Designing a nanobody against a Streptomyces acetyltransferase

A glutamate on one of the target's strands offers its side chain to the binder's backbone, right beside a patch of methionine, leucine and alanine. The target is a GCN5 family acetyltransferase from Streptomyces, and the binder is a nanobody. Every structure and outcome here is computed, not measured.

Target sequence: MALRDETLTRTRQASPDDLWPVNELHERCSARSRLLRYQRAKDRLTEREWRLLSDPARGWTFLTHPKDASDHIIGITHLMRLPDEPGAVELAMLVEDAWQSKGLGTALTLRAVALAQATGQHTLMASVLAVNHRALALVRRVCPSCTVAEGGERTFRMRL

Starting nanobody: QVQLVESGGGVVQTGDSLMLSCTVSGHISSINGTGWFRQTPRKQREFVAAIDSSDGSTIYGNSVKGRFTVSRDNAKNMVYLRMNSLKPEDTAVYFCAVKVSLFTNPESEEGYGYWGQGTQVTVSS

Folding the sequences together gives this model.
Amino acid sequence: MALRDETLTRTRQASPDDLWPVNELHERCSARSRLLRYQRAKDRLTEREWRLLSDPARGWTFLTHPKDASDHIIGITHLMRLPDEPGAVELAMLVEDAWQSKGLGTALTLRAVALAQATGQHTLMASVLAVNHRALALVRRVCPSCTVAEGGERTFRMRL
Amino acid sequence: QVQLVESGGGVVQTGDSLMLSCTVSGHISSINGTGWFRQTPRKQREFVAAIDSSDGSTIYGNSVKGRFTVSRDNAKNMVYLRMNSLKPEDTAVYFCAVKVSLFTNPESEEGYGYWGQGTQVTVSS
Repeated sequence: MALRDETLTRTRQASPDDLWPVNELHERCSARSRLLRYQRAKDRLTEREWRLLSDPARGWTFLTHPKDASDHIIGITHLMRLPDEPGAVELAMLVEDAWQSKGLGTALTLRAVALAQATGQHTLMASVLAVNHRALALVRRVCPSCTVAEGGERTFRMRL
Repeated sequence: QVQLVESGGGVVQTGDSLMLSCTVSGHISSINGTGWFRQTPRKQREFVAAIDSSDGSTIYGNSVKGRFTVSRDNAKNMVYLRMNSLKPEDTAVYFCAVKVSLFTNPESEEGYGYWGQGTQVTVSS
């Protein structure tokens, strides 16, 4: 995948063995980027959390890296099934600060939507802090019919 | 199927302590946490406390900070809410719920998918 600055990236499915490079990504992220993703202070993922997030029965987790640096994870994309709502998936993303604003977040979101559609999902959900203007703009581009309510947190549901 | 059963509610006096229990059963292989909410007849459901299943971190509603403690017993699949220094304004039906969303704020009820039937707590002045 080519970014806006022409840097080439590659995206692959995560495995249980990827916890260490995933947590190196968390260490390189700013506290603000982690806060916007987790909506609370969070420095790293636990082994239990990662086993859940990398379990193919629970959904899809993809890792993004520069073409020539496969161990340097710069982005993670989750598309995870809601256990109480068959056909619904939730989307979350973390992109390393130095790699933001290059079109990567938009491209990964569109790819996640396409995957949800191709696998027959009916609903995509995302939760975004109101101060996360980049994520809100992205949601509006992907879901023009979604309404942004006033308040601190927004949960969006998109019919697929 | 996941089932939740609250217990420990009752009638107490201002200043008393009470402990609520939530037993979680069923197919819950990937539950991200357990939360406590409360409801009075004239108000929207209020977040009380939550505990994360993976790292044990806790979060509290502002009206209960310093007075309430949430804890868990993983061996028994139980979550507890210890309520100290109870006030008449703590009178409510208390519900436990399982967080099914991985990515929503723990204070938001929208991320919770399985709910108990509730237990009444009444605090007399």

Numbering runs sequentially along each chain, with no antibody scheme. The glutamate is the target's Glu90, reached by the nanobody's CDR3 loop, while Asp55 in CDR2 forms salt bridges with the target's Arg40 and Lys42. Every swap is in the nanobody and is made on the best design so far, initially the starting one.

Problem: Leu102Pro/Phe103Leu alters CDR3 residues whose backbones both hydrogen-bond to the target's Glu90. Leu102 lies against target Leu52 and Met80, and Phe103 fills a pocket of Arg37, Leu53, His78, Met80, Glu90 and Ala92. How is this variant predicted to bind compared with the starting design?

Solution: More weakly, with no reliable placement on the target. Proline lacks a backbone NH to donate and leucine fills less space than phenylalanine, so either swap could be responsible.

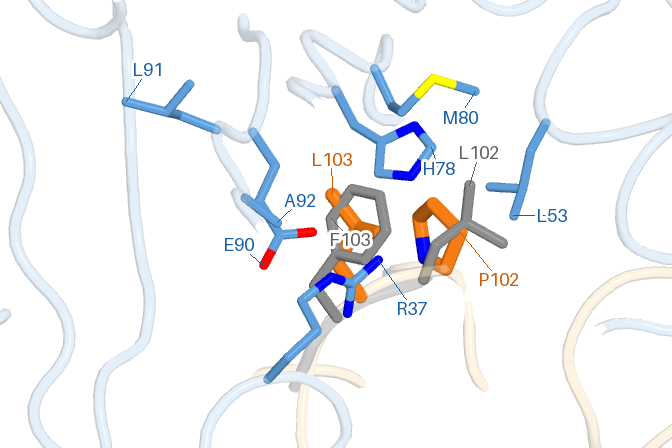
Leu102Pro/Phe103Leu near target Arg37, Met80 and Glu90, with old side chains gray, new ones orange and target residues blue. Each close-up shows one of several predicted models, with close polar atoms joined by dashes; the description keeps to bonds found in a majority of the models.

Problem: Val100 in CDR3 rests on the target's loop residues Pro83 and Asp84. Does Val100Ile strengthen or weaken the modelled complex?

Solution: It weakens it, and the binding pose becomes uncertain. Isoleucine adds only one carbon, so this position may be sensitive to shape, though the contacts do not show why.

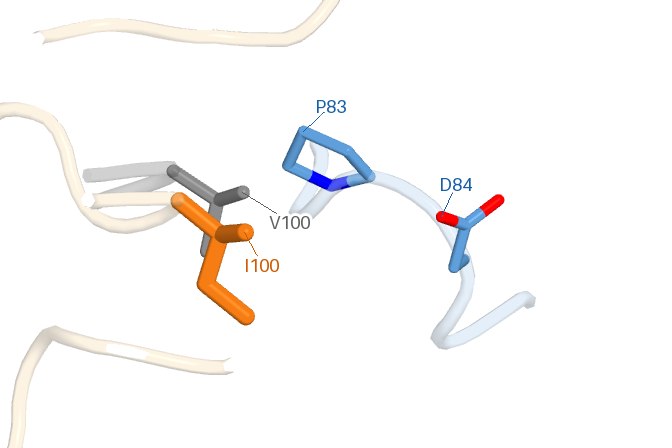
Val100Ile beside target Pro83 and Asp84.

Problem: Phe103 occupies the pocket, and Gly113, also in CDR3, grazes the target's Asp84. Should I prioritize Phe103Ser/Gly113Tyr?

Solution: No, predicted binding falls and no dependable pose emerges. Serine would leave the pocket largely empty, although adding a ring in place of glycine may also disturb the loop.

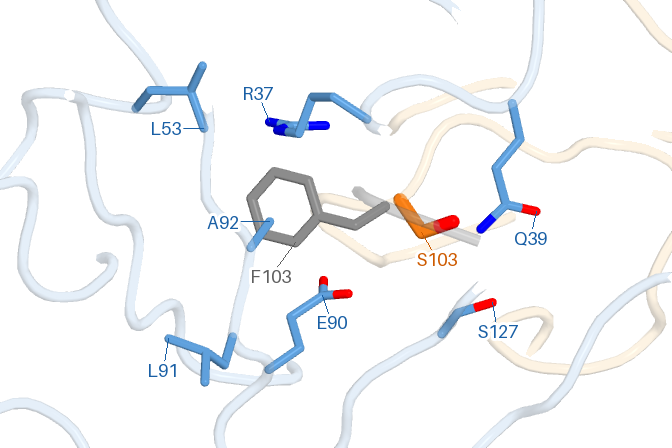
Phe103Ser, laid onto the earlier design's pose, among target Arg37, Leu53 and Ala92.

Problem: Ser57 in CDR2 brushes the target's Arg40, Val100 rests on Pro83 and Asp84, Ser101 hydrogen-bonds to Glu90, and the Asn105 backbone bonds to Glu153. Describe the predicted binding of Ser57Gln/Val100Tyr/Ser101Asn/Asn105Val.

Solution: It is weaker than that of the best design so far, with no trustworthy pose. Enlarging neighbours 100 and 101 may crowd CDR3, but the swaps cannot be judged separately.

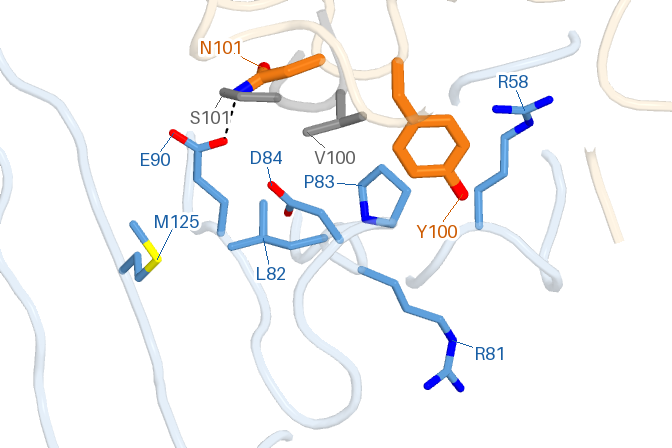
Val100Tyr/Ser101Asn near target Pro83, Asp84 and Glu90.

Problem: Ile28 and Ser29 in CDR1 make no lasting contact. Thr104 skims the target's Met125, Ser127 and Glu153, and Asn105 bonds to Glu153 through its backbone. Does Ile28Thr/Ser29Asp/Thr104Ile/Asn105Ala strengthen or weaken the predicted complex?

Solution: It does neither, so the starting design stays. Asp29 gains a backbone bond to target Arg58, and Ile104 leans on Ser127. Ala105 keeps the Glu153 bond while packing against and backbone-bonding to Gln39. Phe103 loses its bond to Glu90, which may offset these gains.

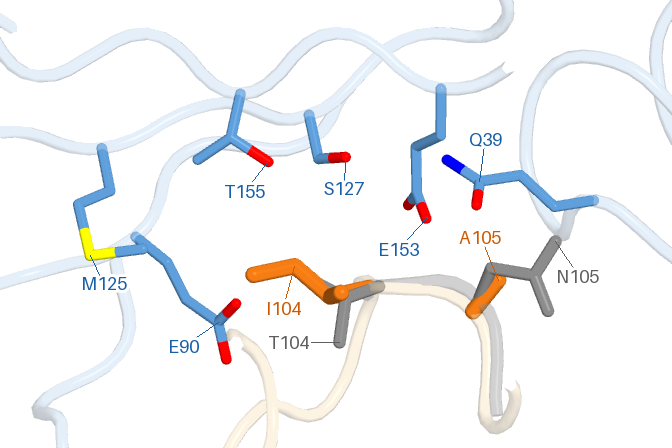
Thr104Ile/Asn105Ala near target Gln39, Ser127 and Glu153.

Problem: Ser101 hydrogen-bonds to the target's Glu90, and the Asn105 backbone to Glu153. Is Ser101Phe/Asn105Pro worth prioritizing?

Solution: No, binding is expected to fall, and the nanobody finds no settled position. Phenylalanine brings bulk to a small polar site, and proline removes a backbone donor, so both are plausible causes.

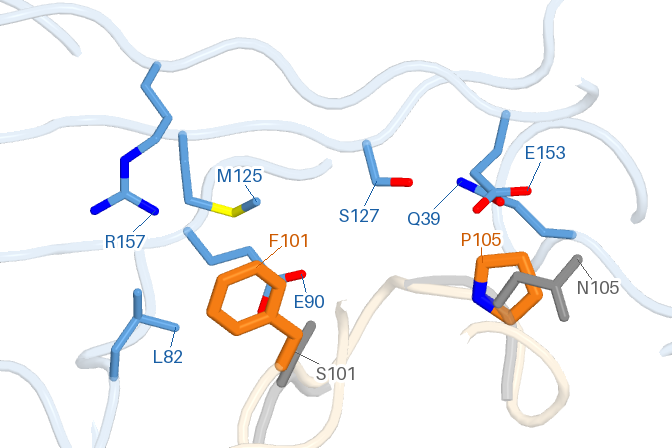
Ser101Phe/Asn105Pro near target Glu90, Met125 and Glu153.

Problem: Ser101Gly/Ser108Asn removes the hydroxyl that bonds to the target's Glu90 and enlarges a CDR3 residue that just reaches Glu153. How does it bind in the model?

Solution: About as well as the starting design, which is retained. Gly101 only grazes target Leu82 and Glu90, while Asn108 hydrogen-bonds to Glu153 and Thr155. Tyr114 gains a bond to the Pro83 backbone, and Val100 leaves Asp84. The serine's bond appears dispensable, or else the new contacts compensate.

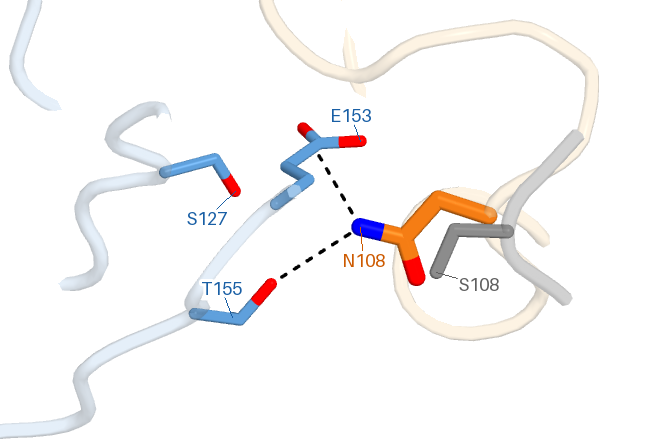
Ser108Asn beside target Glu153 and Thr155.

Problem: Val100 lies on the target's Pro83 and Asp84, and Phe103 sits in the pocket. Does Val100Arg/Phe103Tyr strengthen or weaken predicted binding?

Solution: It weakens it, leaving the pose unresolved. Arginine might seem a match for Asp84, but no salt bridge is established. Its length, or tyrosine's hydroxyl in a closely fitting pocket, could be the obstacle.

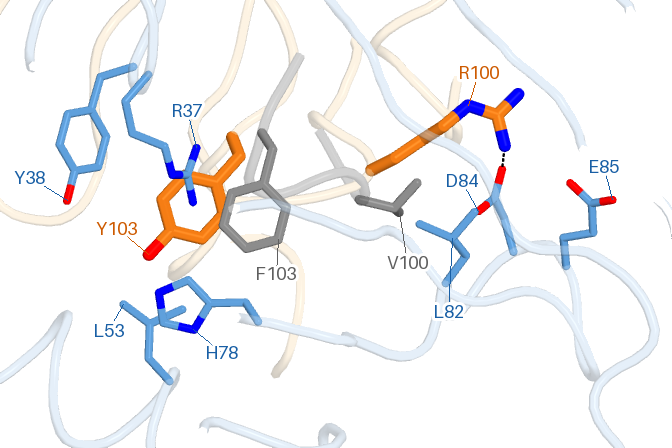
Val100Arg/Phe103Tyr near target Arg37, His78 and Asp84.

Problem: Ser101 and Phe103 both hydrogen-bond to the target's Glu90, and Phe103 also fills the pocket. Should I put Ser101Tyr/Phe103Leu high on my list?

Solution: No, computed binding drops, without a credible pose. A ring at 101 cannot be assumed to replace the one lost at 103, and either swap may do harm.

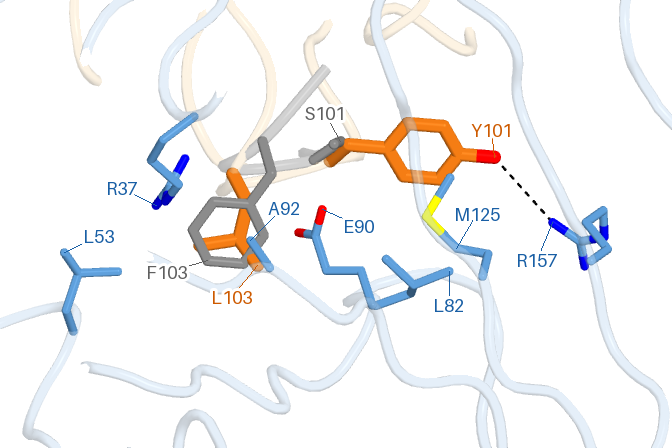
Ser101Tyr/Phe103Leu near target Leu53, Leu82 and Glu90.

Problem: Ser53 in CDR2 makes slight contact with Arg48 on a target helix. Describe how Ser53Lys is predicted to bind.

Solution: Much as the best design so far does, and it is not adopted. Lys53 packs against target Arg48 but brings positive charges together, so the effects may cancel. Asn105 also gains contact with Gln39.

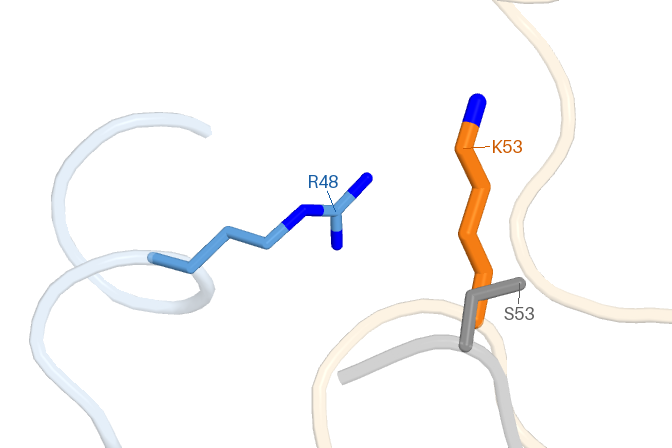
Ser53Lys beside target Arg48.

Problem: Tyr114, near the end of CDR3, lies against the target's Asp84. Does Tyr114Gln strengthen or weaken the computed complex?

Solution: Neither, and tyrosine stays. Gln114 holds no steady contact, while Asn105 picks up packing on target Gln39. The ring's contact with Asp84 probably contributes little.

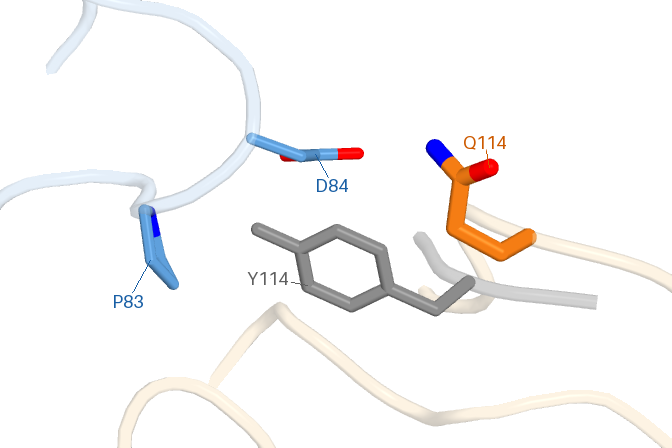
Tyr114Gln near target Pro83 and Asp84.

Problem: Ser101 offers its hydroxyl to the target's Glu90. Should I prioritize Ser101Phe on its own?

Solution: No, predicted binding falls and the pose is no longer well defined. This swap is therefore sufficient to do harm without Asn105Pro. Since glycine was tolerated alongside Ser108Asn, bulk is a likelier cause than the missing hydroxyl.

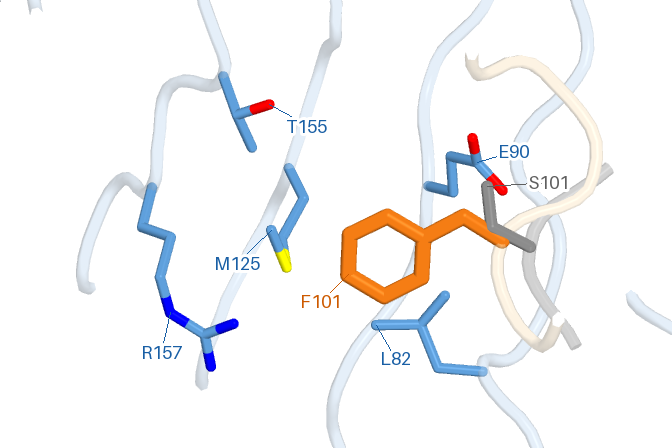
Ser101Phe near target Leu82, Glu90 and Met125.

Problem: In CDR1, Ser30 brushes the target's Arg58 and Ile31 has no stable partner. Leu102 touches Leu52 and Met80, beside Phe103 in the pocket. How is Ser30Thr/Ile31Arg/Leu102Phe/Phe103Met expected to bind?

Solution: More weakly than the starting design, with no convincing pose. Flexible methionine may replace the flat ring poorly, and Arg31 adds positive charge near an arginine-rich surface. No single swap can be blamed.

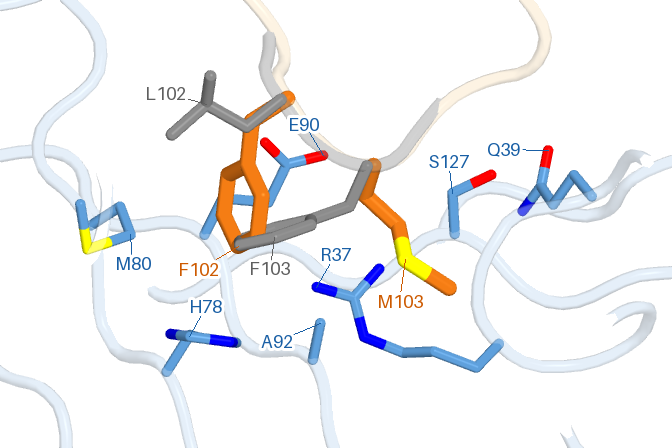
Leu102Phe/Phe103Met near target Arg37, Met80 and Glu90.

Problem: Ser30 grazes the target's Arg58, Ser101 bonds to Glu90, Leu102 packs against Leu52 and Met80, and the Asn105 backbone bonds to Glu153. Does Ser30Thr/Ser101Gly/Leu102Gly/Asn105Thr strengthen or weaken the modelled complex?

Solution: It weakens it, and the placement is unreliable. Adjacent glycines probably loosen the loop while discarding leucine's hydrophobic contact, though the threonines may also matter.

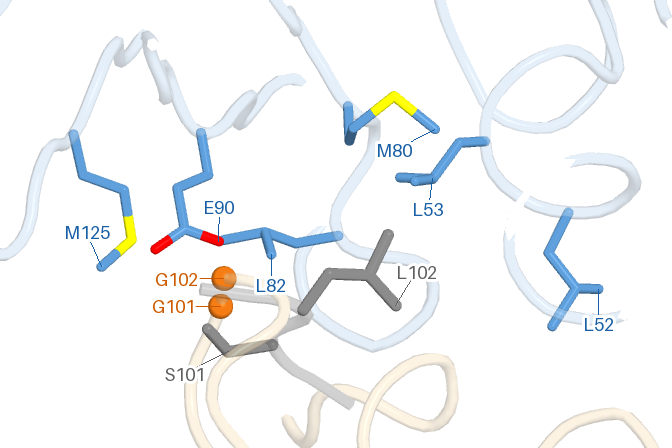
Ser101Gly/Leu102Gly near target Leu52, Met80 and Glu90.

Problem: Ser57 in CDR2 only just reaches the target's Arg40. Should I prioritize Ser57Tyr?

Solution: Yes, predicted binding rises greatly, and this becomes the best design so far. Tyr57 packs against target Arg40, plausibly because an aromatic face suits arginine's flat, charged group. CDR3 adjusts too: the Phe103 and Asn105 backbones bond to target Gln39, Phe103 reaches Leu91, and Ser101 loses its bond to Glu90.

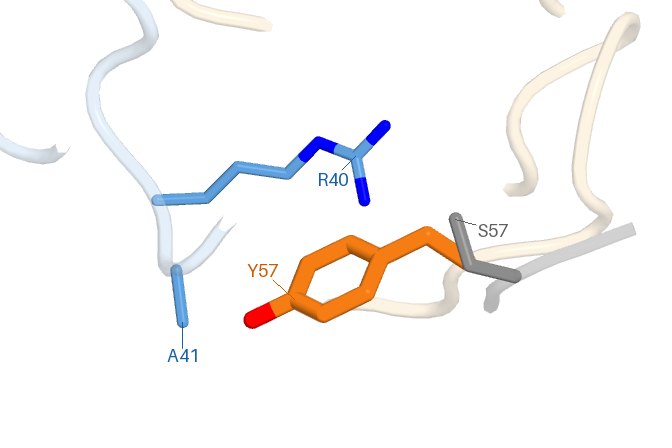
Ser57Tyr beside target Arg40 and Ala41.

Problem: With Tyr57 in place, Thr104 lightly touches the target's Gln39, Glu90, Met125, Ser127 and Glu153. Describe the predicted binding of Thr104Val.

Solution: It is weaker than that of the best design so far, so the swap is set aside. Val104 skims the same residues, and Ser101 regains its bond to Glu90. These contacts do not explain the decline.

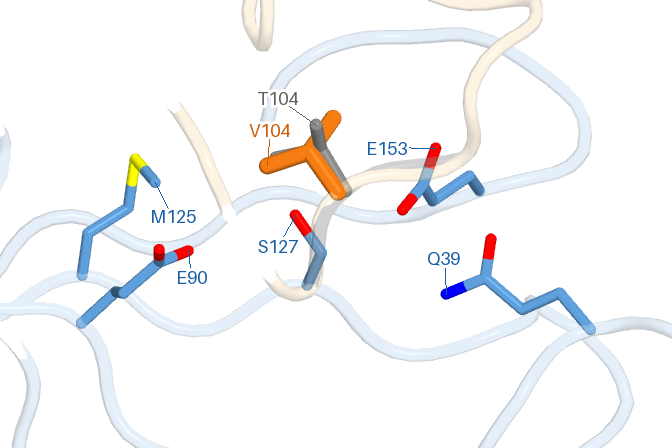
Thr104Val among target Gln39, Met125 and Glu153.

Problem: In the Tyr57 design, Leu102 packs on the target's Met80, Thr104 makes only light contacts, Asn105 bonds to Gln39 and Glu153, and Pro106 has no steady partner. Does Leu102Phe/Thr104Val/Asn105Ser/Pro106Tyr strengthen or weaken the predicted complex?

Solution: It strengthens it, and all these swaps are carried forward. Phe102 spreads across target Leu52, Leu53, Arg58 and Met80, keeping the backbone bond to Glu90. Val104 packs on Met125, Ser105 bonds to Glu153 through backbone and side chain, and Tyr106 has no lasting contact. Ile31 and Ser54 gain bonds to target Arg48, while Ser54 loses one to Glu49 and Val100 leaves Asp84.

Broader hydrophobic coverage may explain the gain, but no swap earns individual credit. Context evidently matters: Thr104Val alone did harm, and Leu102Phe earlier belonged to a weaker design that lacked Phe103.

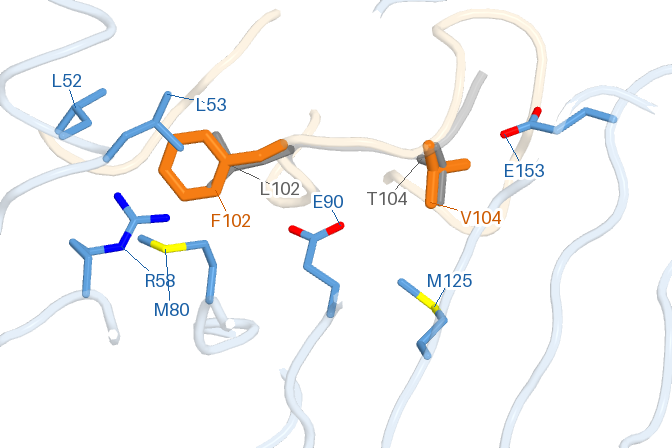
Leu102Phe/Thr104Val near target Leu52, Arg58, Met80 and Met125.

Problem: Ser29 now grazes the target's Arg48 and Leu52, and Val100 rests on Pro83. Should I prioritize Ser29Asp/Val100Leu?

Solution: Yes, modelled binding rises, and both swaps are kept. The Asp29 backbone bonds to target Arg48, and Leu100 packs on Asp84 instead of Pro83. Negative charge may suit this basic region, and leucine, branching farther from the backbone, may fit where isoleucine did not. Their contributions are not separated, and the surrounding design has changed since isoleucine was tried.

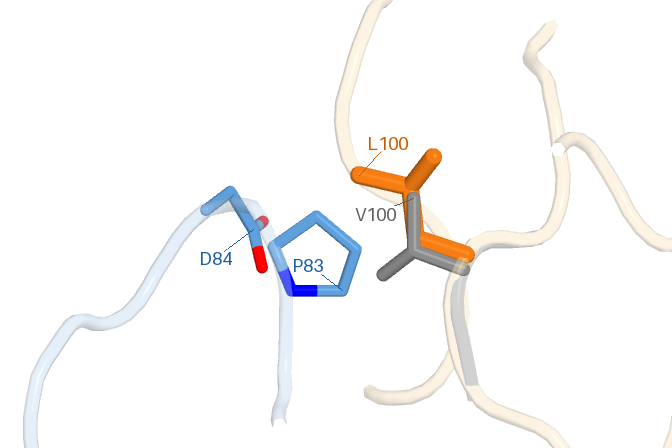
Val100Leu beside target Pro83 and Asp84.

This design is the best overall, carrying Ser29Asp/Ser57Tyr/Val100Leu/Leu102Phe/Thr104Val/Asn105Ser/Pro106Tyr. It is predicted to bind far better than the start, with a confidently modelled interface.

Final nanobody: QVQLVESGGGVVQTGDSLMLSCTVSGHIDSINGTGWFRQTPRKQREFVAAIDSSDGYTIYGNSVKGRFTVSRDNAKNMVYLRMNSLKPEDTAVYFCAVKLSFFVSYESEEGYGYWGQGTQVTVSS

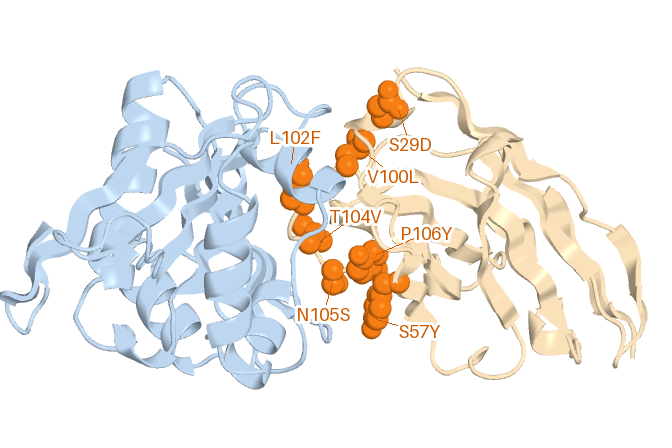
The final complex, with the target pale blue, the nanobody pale orange and side chains that differ from the start as orange spheres.

The predictions favor a CDR3 anchored by Phe103 in the target's pocket, with the backbones of 102 and 103 free to bond to target Glu90. Every design replacing Phe103 fared worse, although each carried other swaps. Around this anchor they favor a large hydrophobic residue at 102, a small one at 101, and a backbone at 105 that can donate to target Glu153. Leu100 and Val104 succeed in combination, so their value may depend on the rest of the design.

In CDR2, the clearest predicted gain comes from tyrosine at 57 against target Arg40, which Asp55 and Tyr106 also engage in the final model. At the edges, the CDR1 backbone bonds to target Arg48 and Arg58, and the nanobody's Glu110 pairs with target Arg157. The predictions offer no benefit for lysine at 53 and argue against rings at 101, proline at 102 or 105, and giving up the phenylalanine at 103.